Designing a minibinder against a HicB family antitoxin

How can a small protein cover greasy side chains while accommodating the charges that sit beside them? This site, on a HicB family antitoxin from Gammaproteobacteria, mixes aromatic and acidic residues and includes a strand bearing both hydrocarbon side chains and lysine. Every structure and binding effect here is a model's presumably reasonable guess, not a measurement.

Target sequence: MNSEKMFDAGLYNITVRKGNFDGEVFFEAKVKELPDVAEYADSYEEAYLLAIDSLETTAEALAEQGKVMPSPILENDDFSGRITLRMPKSIHAALSSWSDSEDISLNQLLVNCLAFTLGEKFGVTRTIHSIKSSIGSLNQTDFMNVQPKRQQVAKIVSIKPIMEGATEQRCYG

Starting binder, 82 residues: MSSPELERAVEEMQSEKLDRAEKRIRLSLEHFARHDPEFRGMPGAEIRVILYADGDGVRPTIESQGPIDPDVKARVEALARQ

Predicted complex (target, then binder):
């Protein structure tokens, strides 16, 4: 891919919605594959284009470090939910005995094991709504007193890492 | 043609444009700070986005302090673009 970009940000799952944010109406574009990306604009098209730019810039920055973007997430409709699994006879026998002792089908036992493994690997609960609603606007005033005086340069937006000592239980308040 | 009322109206339009840009960028950056695990692991870091009115638009300038991974800085720069 000599002089042309291989990266196609349009394959990513971008959602744009109109919403009220701190009393003002904005259009929010979020990227499913990059949960840390949220763009805000005055129109649907602007929000979408900002998300595209964020994807392209992220891809370029990662490529410079020898890293790759997450793959675009496929819709569930692209998968049948059926597979053929081959396993050693001893594993099959053990799983069959386990499912019998739990009074569930072998298939149901396997689905439970896979769901548990996926939950551990991807932290399923952190990708739903709880993180976003729990940490709402709590940190928007953190460390703002550092640089509020730059009146000659118009406006300053500053961010620092959120305190690592905070636990997720504090996000319920 | 040049009147105090016209100058005040232009200044109010530029100030409001700058205020909206600040709000959009603050929403984006605060979202980033809450959700990016690399940035959360950089406990001496600070990133500042300085916004200037520039013609009929807004121009961001990025300053950083502390140990910032270059890809984190680049992603913040992307979020700060208009």
């Amino acid at each position: 891919m000599n002089s042309e970009k291989m990266f196609d940000a349009g394959l990513y799952n971008i959602t744009v919605r109109k919403g009220n944010f701190d009393g003002e109406v904005f259009f929010e574009a979020k990227v499913k594959e990059l949960p840390d990306v949220a763009e805000y604009a005055d129109s649907y098209e602007e929000a979408y284009l900002l998300a595209i730019d964020s994807l392209e810039t992220t891809a370029e920055a990662l490529a410079e470090q020898g890293k790759v973007m997450p793959s675009p997430i496929l819709e569930n409709d692209d998968f049948s939910g059926r597979i053929t699994l081959r396993m050693p006879k001893s594993i099959h026998a053990a799983l069959s005995s386990w499912s019998d002792s739990e009074d569930i089908s072998l298939n149901q036992l396997l689905v439970n094991c896979l769901a548990f493994t996926l939950g551990e690997k991807f932290g399923v609960t952190r990708t739903i709504h709880s993180i976003k609603s729990s940490i709402g606007s709590l940190n928007q005033t953190d460390f703002m007193n550092v640089q509020p005086k730059r009146q000659q340069v118009a406006k300053i937006v500053s961010i620092k890492p959120i305190m690592e000592g905070a636990t997720e239980q504090r996000c319920y308040g | 043609m040049s009147s105090p009322e016209l100058e005040r109206a232009v200044e109010e339009m530029q100030s409001e444009k700058l205020d909206r840009a600040e709000k959009r960028i603050r929403l984006s950056l605060e979202h980033f700070a809450r959700h990016d695990p690399e940035f959360r692991g950089m406990p001496g870091a600070e990133i500042r986005v300085i916004l200037y009115a520039d013609g009929d638009g807004v121009r961001p300038t990025i300053e950083s302090q502390g140990p910032i991974d270059p890809d984190v800085k680049a992603r913040v720069e992307a979020l700060a673009r208009q």

The binder meets the target mainly through its first helix, first strand and third helix. Each step mutates the template, meaning the best design so far, and is compared with it. Mutations always refer to the binder.

Step 1. What does L27E do in the first helix? Prediction: the modelled interface deteriorates sharply, and the template stays. Binder L27 nestles against target F21, F26 and Y40, whereas the variant has no reliable placement. A carboxylate is probably too costly to bury among these aromatic rings.

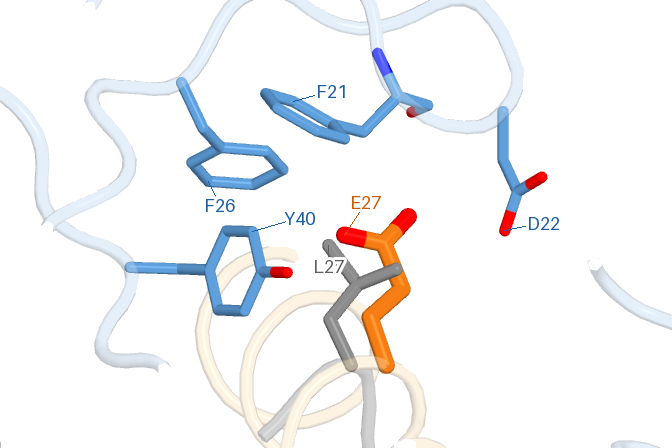
L27E overlaid on the template's pose near target F21, F26 and Y40, with the old side chain gray, the new one orange and target residues blue, as in all close-ups. The close-ups each come from a single predicted structure, whose polar contacts are dashed; only those that persist from model to model count as bonds in the text.

Step 2. How do R34E, H35E and F39L fare together? Prediction: the score is essentially level, so none is kept. The pose shifts, and position 34 loses target I162, while E35 still lies against target D36. The smaller L39 retains target P161 but gives up I159 and K160, suggesting some tolerance at this edge.

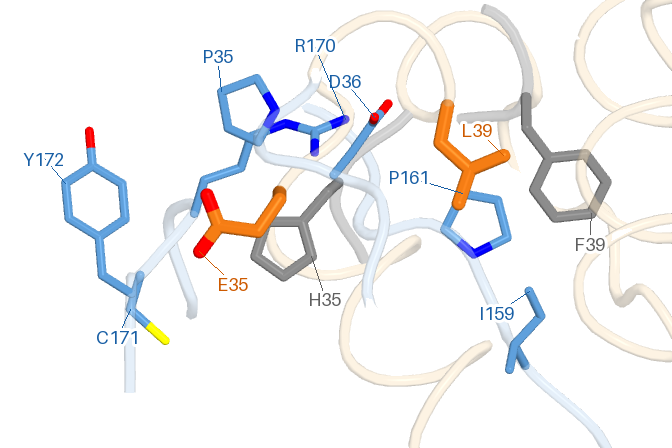
H35E and F39L, with target P35, D36, I159 and P161.

Step 3. What follows from reversing a first-helix charge with E30R? Prediction: the variant is far less likely to bind, by the model, and is dropped. Binder E30 only grazes target I159, yet with arginine the model cannot place the binder confidently. That faint contact does not explain so large an effect.

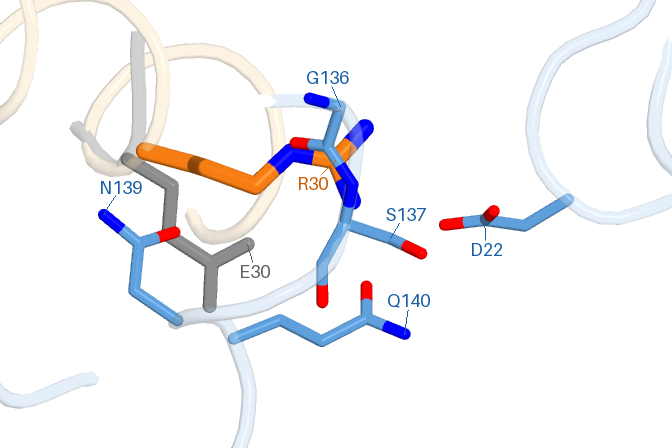
E30R overlaid on the template's pose, with target D22, S137, N139 and Q140.

Step 4. What about A45T in a loop, R75Q in the third helix and R81K just beyond it? Prediction: the modelled interface is about as good, and the template stands. T45 only brushes target P161, where alanine rested. Q75 loses the salt bridge to target D36, and K81 loses both the salt bridge to target D53 and the hydrogen bond to T57. These arginine contacts appear dispensable in this combination.

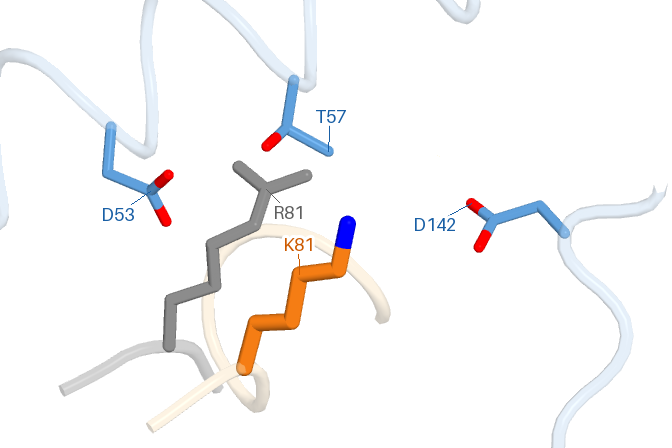
R81K, with target D53 and T57.

Step 5. What is the effect of D19Q, R20V and R24V in the first helix? Prediction: the trio is expected to weaken binding greatly and is discarded. In the template, D19 pairs with target K155, and R20 with target E24 and D42. Both arginines also lie against target F26 and hydrogen-bond to the target backbone. The variant has no dependable pose, plausibly because this network is gone, though no single mutation can be blamed.

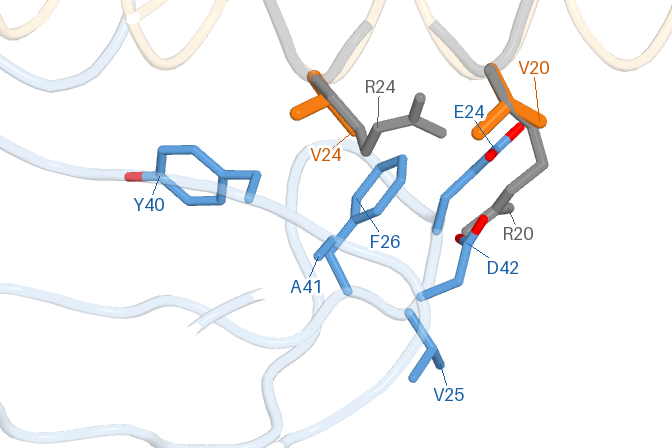
R20V and R24V overlaid on the template's pose, with target E24, F26, Y40 and D42.

Step 6. How does the design respond to E30D, D71N and R81L? Prediction: the score hardly moves, and the template is retained. D30 skims target I159 as glutamate did. N71 loses the salt bridge to target K67 and loosens against L62 and Q65, while L81 gives up the bonds to target D53 and T57. Set beside step 3, this suggests that position 30 accepts an acid more readily than a long cation.

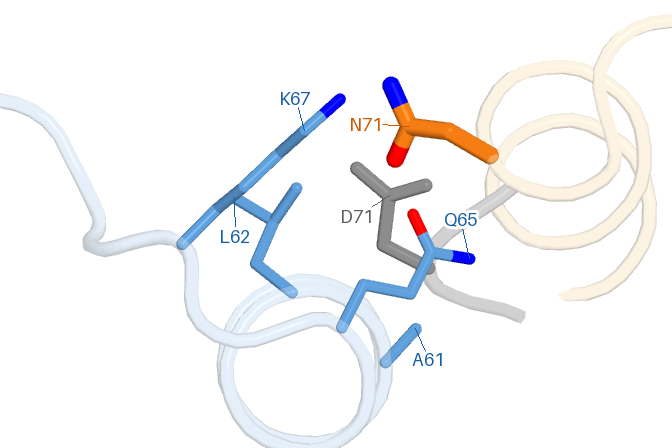
D71N, with target A61, L62, Q65 and K67.

Step 7. What comes of E38W and R40H in the second helix, with A74L in the third? Prediction: the variant is about equally likely to bind, by the model, and is not adopted. W38 trades a salt bridge with target K67 for contact with P161, L74 reaches target A61, and H40 stays peripheral. The pose shifts, and binder L29 and A33 lose target V157 and I159, so gains and losses may cancel.

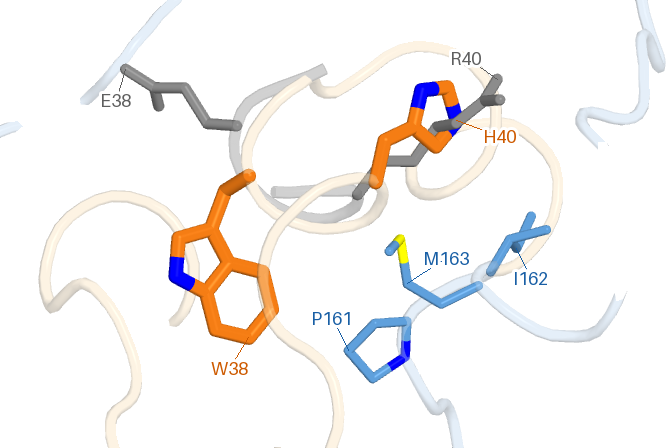
R40H and E38W, with the old binder overlaid on the new pose, near target P161, I162 and M163.

Step 8. What happens with E22D, L27F and L51V, each within its chemical class? Prediction: the variant is far inferior by the score and is set aside. No trustworthy pose remains. In the template, E22 and L51 both touch target K155, and L27 meets the aromatic cluster. Shorter reach at 22, extra bulk at 27 or branching at 51 could each spoil the fit.

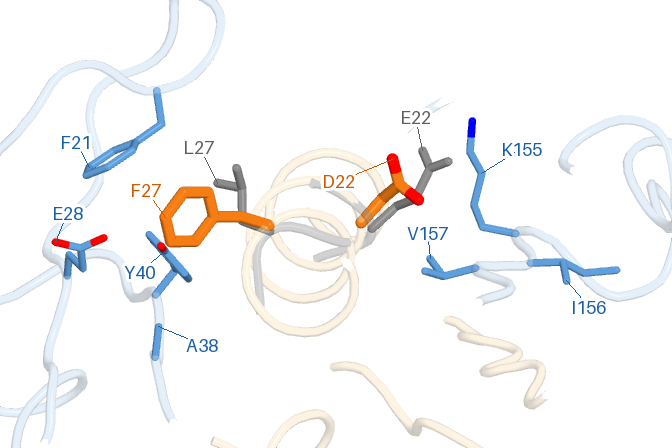
L27F and E22D overlaid on the template's pose, with target F21, Y40, K155 and V157.

Step 9. Where do A33Q, L51E and R75Q lead? Prediction: the modelled interface deteriorates severely, so the template remains. The model finds no convincing placement. Because R75Q was tolerated in step 4, suspicion falls on the other mutations. Glutamine may crowd target I159, where A33 rests, and glutamate may poorly replace L51 along the hydrocarbon stem of target K155.

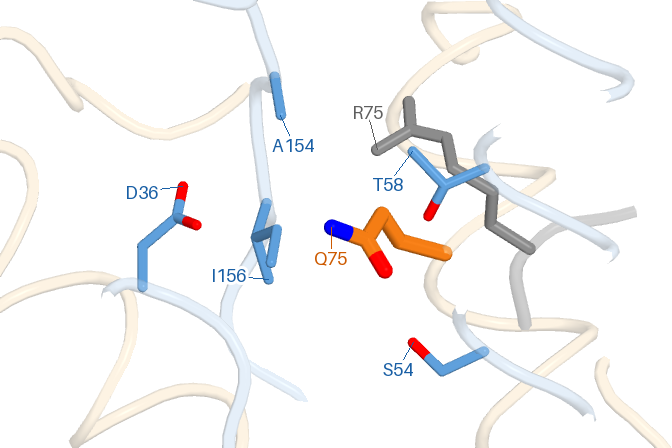
R75Q, with target D36, S54 and T58.

Step 10. What does I50D do in the first strand? Prediction: binding is expected to be much the same, and the mutation is left behind. Binder I50 rests against target V153 and I156, while aspartate only grazes K155 and I156. Unlike position 27, this position accepts an acid, perhaps because it is more exposed.

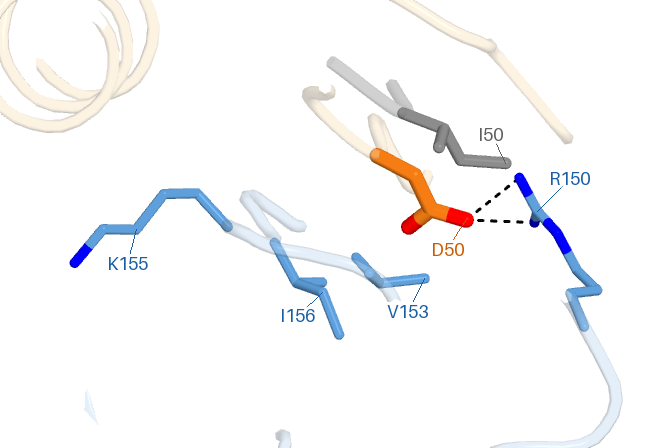
I50D, with target V153, K155 and I156.

Step 11. How does F39M fare in the second helix? Prediction: the score shows no real change, and phenylalanine stays. Methionine keeps target I159 and P161 but loses K160. A flexible hydrophobic chain apparently serves about as well as a ring here.

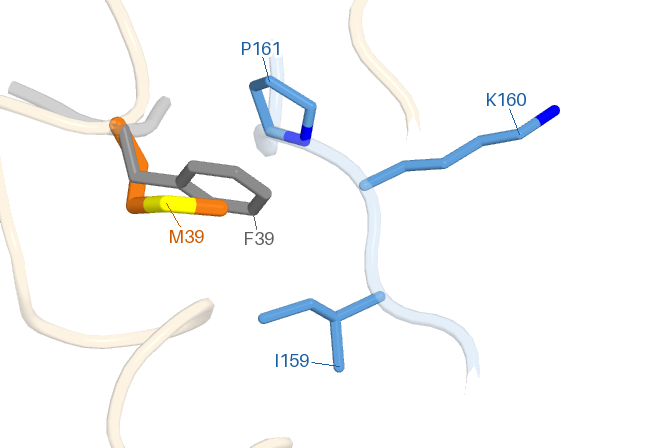
F39M, with the old binder overlaid on the new pose, beside target I159, K160 and P161.

Step 12. What is the result of M42N, I50W and D71T? Prediction: the modelled interface improves, and this becomes the template. Loop residue 42 remains marginal near target P161, and W50 lies against target I156. T71 gives up the K67 salt bridge and sits against target A61 and L62, while binder R75 gains a hydrogen bond to target T58. Threonine's methyl group may suit that nonpolar patch, but the credit cannot be divided among the mutations.

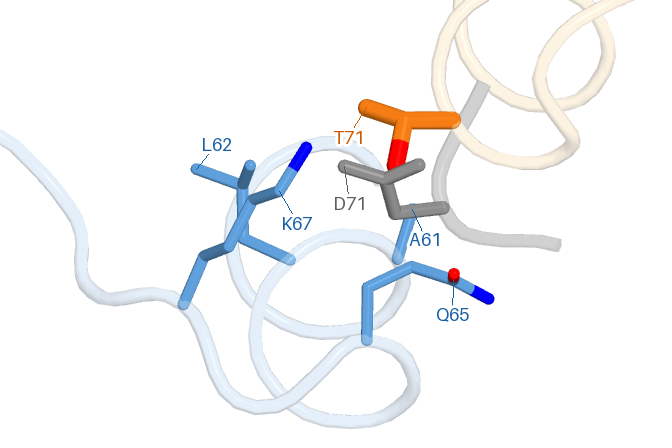
D71T, with target A61, L62, Q65 and K67.

Step 13. What about P37Q and G41M in the second helix, with P67Y in a loop? Prediction: the variant scores on a par with the template and is not kept. None of these positions touches the target consistently, before or after. Elsewhere, bonds from binder R75 to target T58 and from R81 to target D53 disappear at little apparent cost.

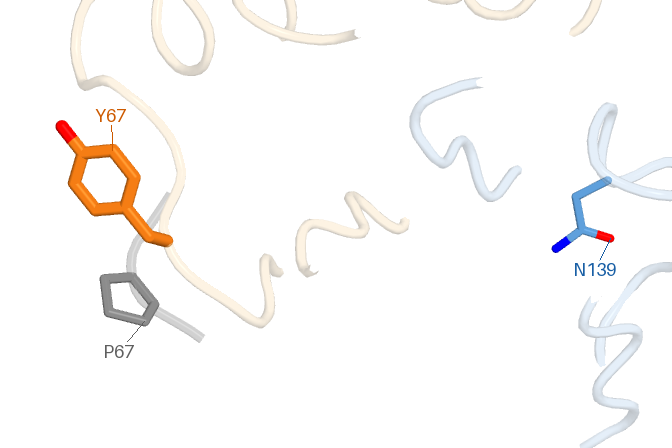
P67Y, with target N139.

Step 14. What happens with D36N, in the loop after the first helix? Prediction: the mutation is expected to strengthen binding and joins the template. Binder D36 sits close to the target's own D36, placing like charges together. Asparagine keeps nearly the same shape but donates a hydrogen bond to that carboxylate, probably turning repulsion into attraction. Binder H31 also gains contact with target V37, and T61 with target P148.

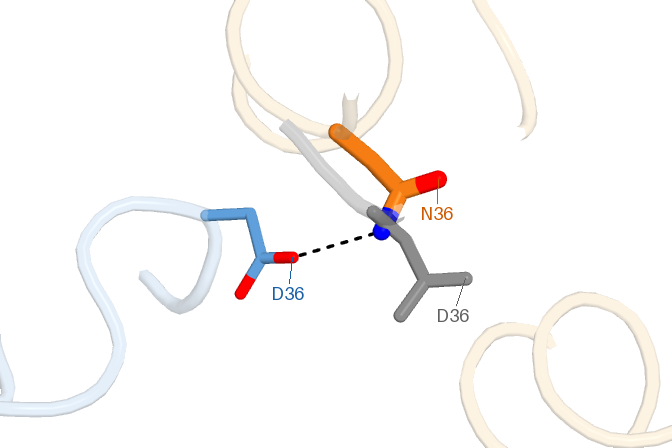
Binder D36N, with target D36.

Step 15. How does Y52R affect the first strand? Prediction: the modelled interface is comparable, and tyrosine is retained. The pose shifts, with arginine keeping target A154 and exchanging P148 for Q151. Either long side chain seems able to lie along this loop.

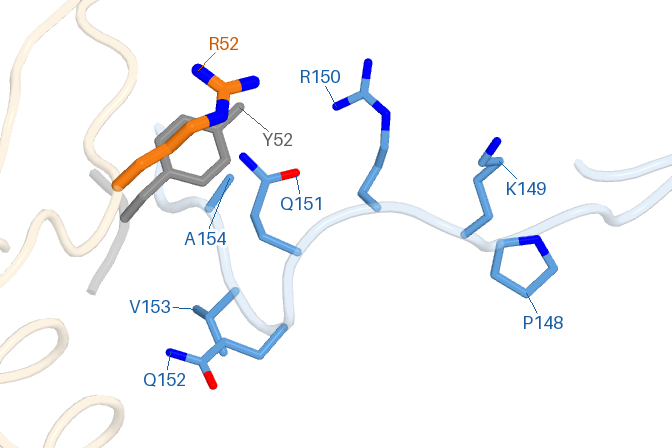
Y52R, with target P148, Q151 and A154.

Step 16. What follows from A33R, E63Y and R75N? Prediction: the variant is inferior by the score and is dropped. R33 leaves target I159 to hydrogen-bond with the K160 backbone, and Y63 loses glutamate's faint contacts. N75 exchanges bonds to target D36 and T58 for contact with E39. The pose shifts, and binder L51 loses its side-chain contact with target K155. As in step 9, bulk at 33 is a possible cause, though it is not isolated.

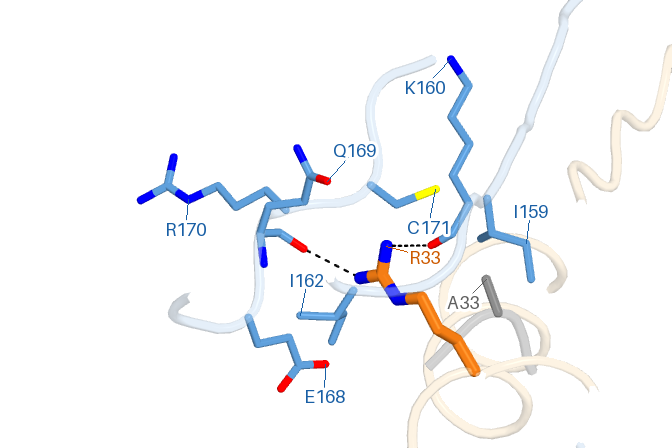
A33R, with target I159, K160 and I162.

Step 17. What do R26N, F39L and Y52P do together? Prediction: the binder is less likely to bind, by the model, and the template holds. In a different pose, N26 loses arginine's hydrogen bond to the target I156 backbone, L39 leaves target I159 through P161, and P52 loses steady contact. F39L was tolerated in step 2, which points toward the other mutations. Proline lacks a backbone NH and may distort the strand beside binder L51.

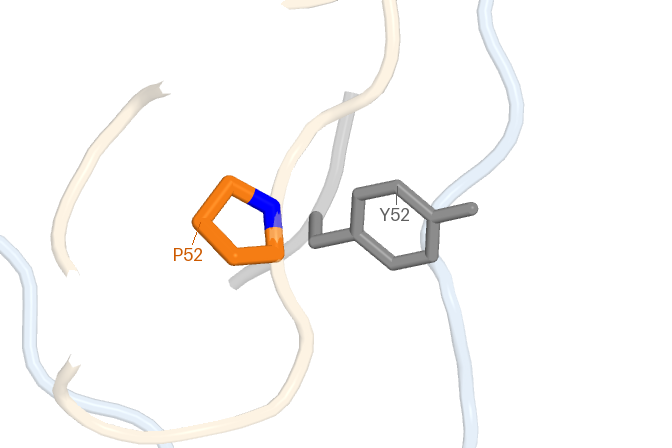
Y52P, with the old binder overlaid on the new pose and no target residue close enough to draw.

Step 18. What is the effect of H35R, S64I and D69S? Prediction: the variant is superior by the score and becomes the template. R35, in the first helix, lies against target P35 and D36 as histidine did. I64 in the second strand makes no lasting contact, and loop residue S69 loses a salt bridge to target K67. Arginine's charge may suit the nearby acid, although no new salt bridge appears and the contacts do not clearly explain the gain.

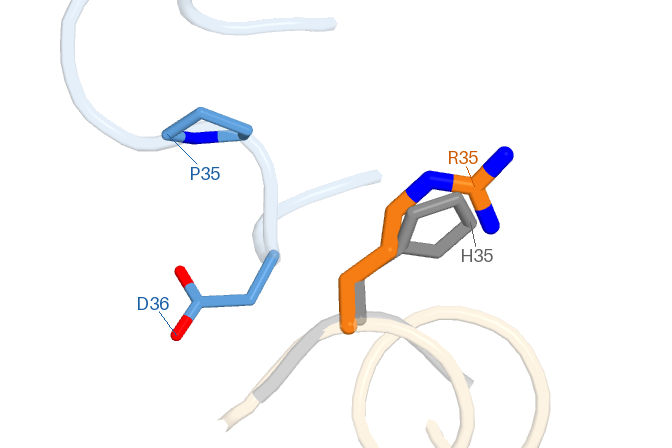
H35R, with the old binder overlaid on the new pose, beside target P35 and D36.

The best design overall comes from step 18 and carries H35R, D36N, M42N, I50W, S64I, D69S and D71T. It is far superior to the start by the score, with a confidently modelled interface.

Final sequence: MSSPELERAVEEMQSEKLDRAEKRIRLSLEHFARRNPEFRGNPGAEIRVWLYADGDGVRPTIEIQGPISPTVKARVEALARQ

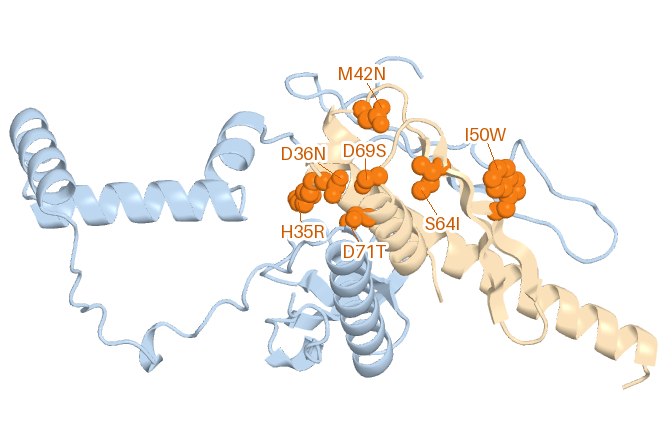
The final complex, with the target pale blue, the binder pale orange and side chains that differ from the start as orange spheres.

What does this target want from a binder? The predictions favor a first helix that sets leucine at 27 against target F21, F26 and Y40. They also favor keeping arginines at 20 and 24 near target E24 and D42, and acids at 19 and 22 near target K155, although these were only changed in groups. Along the strand, binder I47, V49 and L51 pair their backbones with target I159, V157 and K155, and leucine remains the safest choice at 51.

Facing target D36, the predictions favor a neutral hydrogen-bond donor at binder 36. Arginine at 35, tryptophan at 50 and threonine at 71 belong to favorable combinations, while 39 accepts several hydrophobic side chains and the salt bridges from 75 and 81 appear optional. The model argues against an acid at 27 or 36 and arginine at 30 and, more tentatively, against bulk at 33 and proline at 52.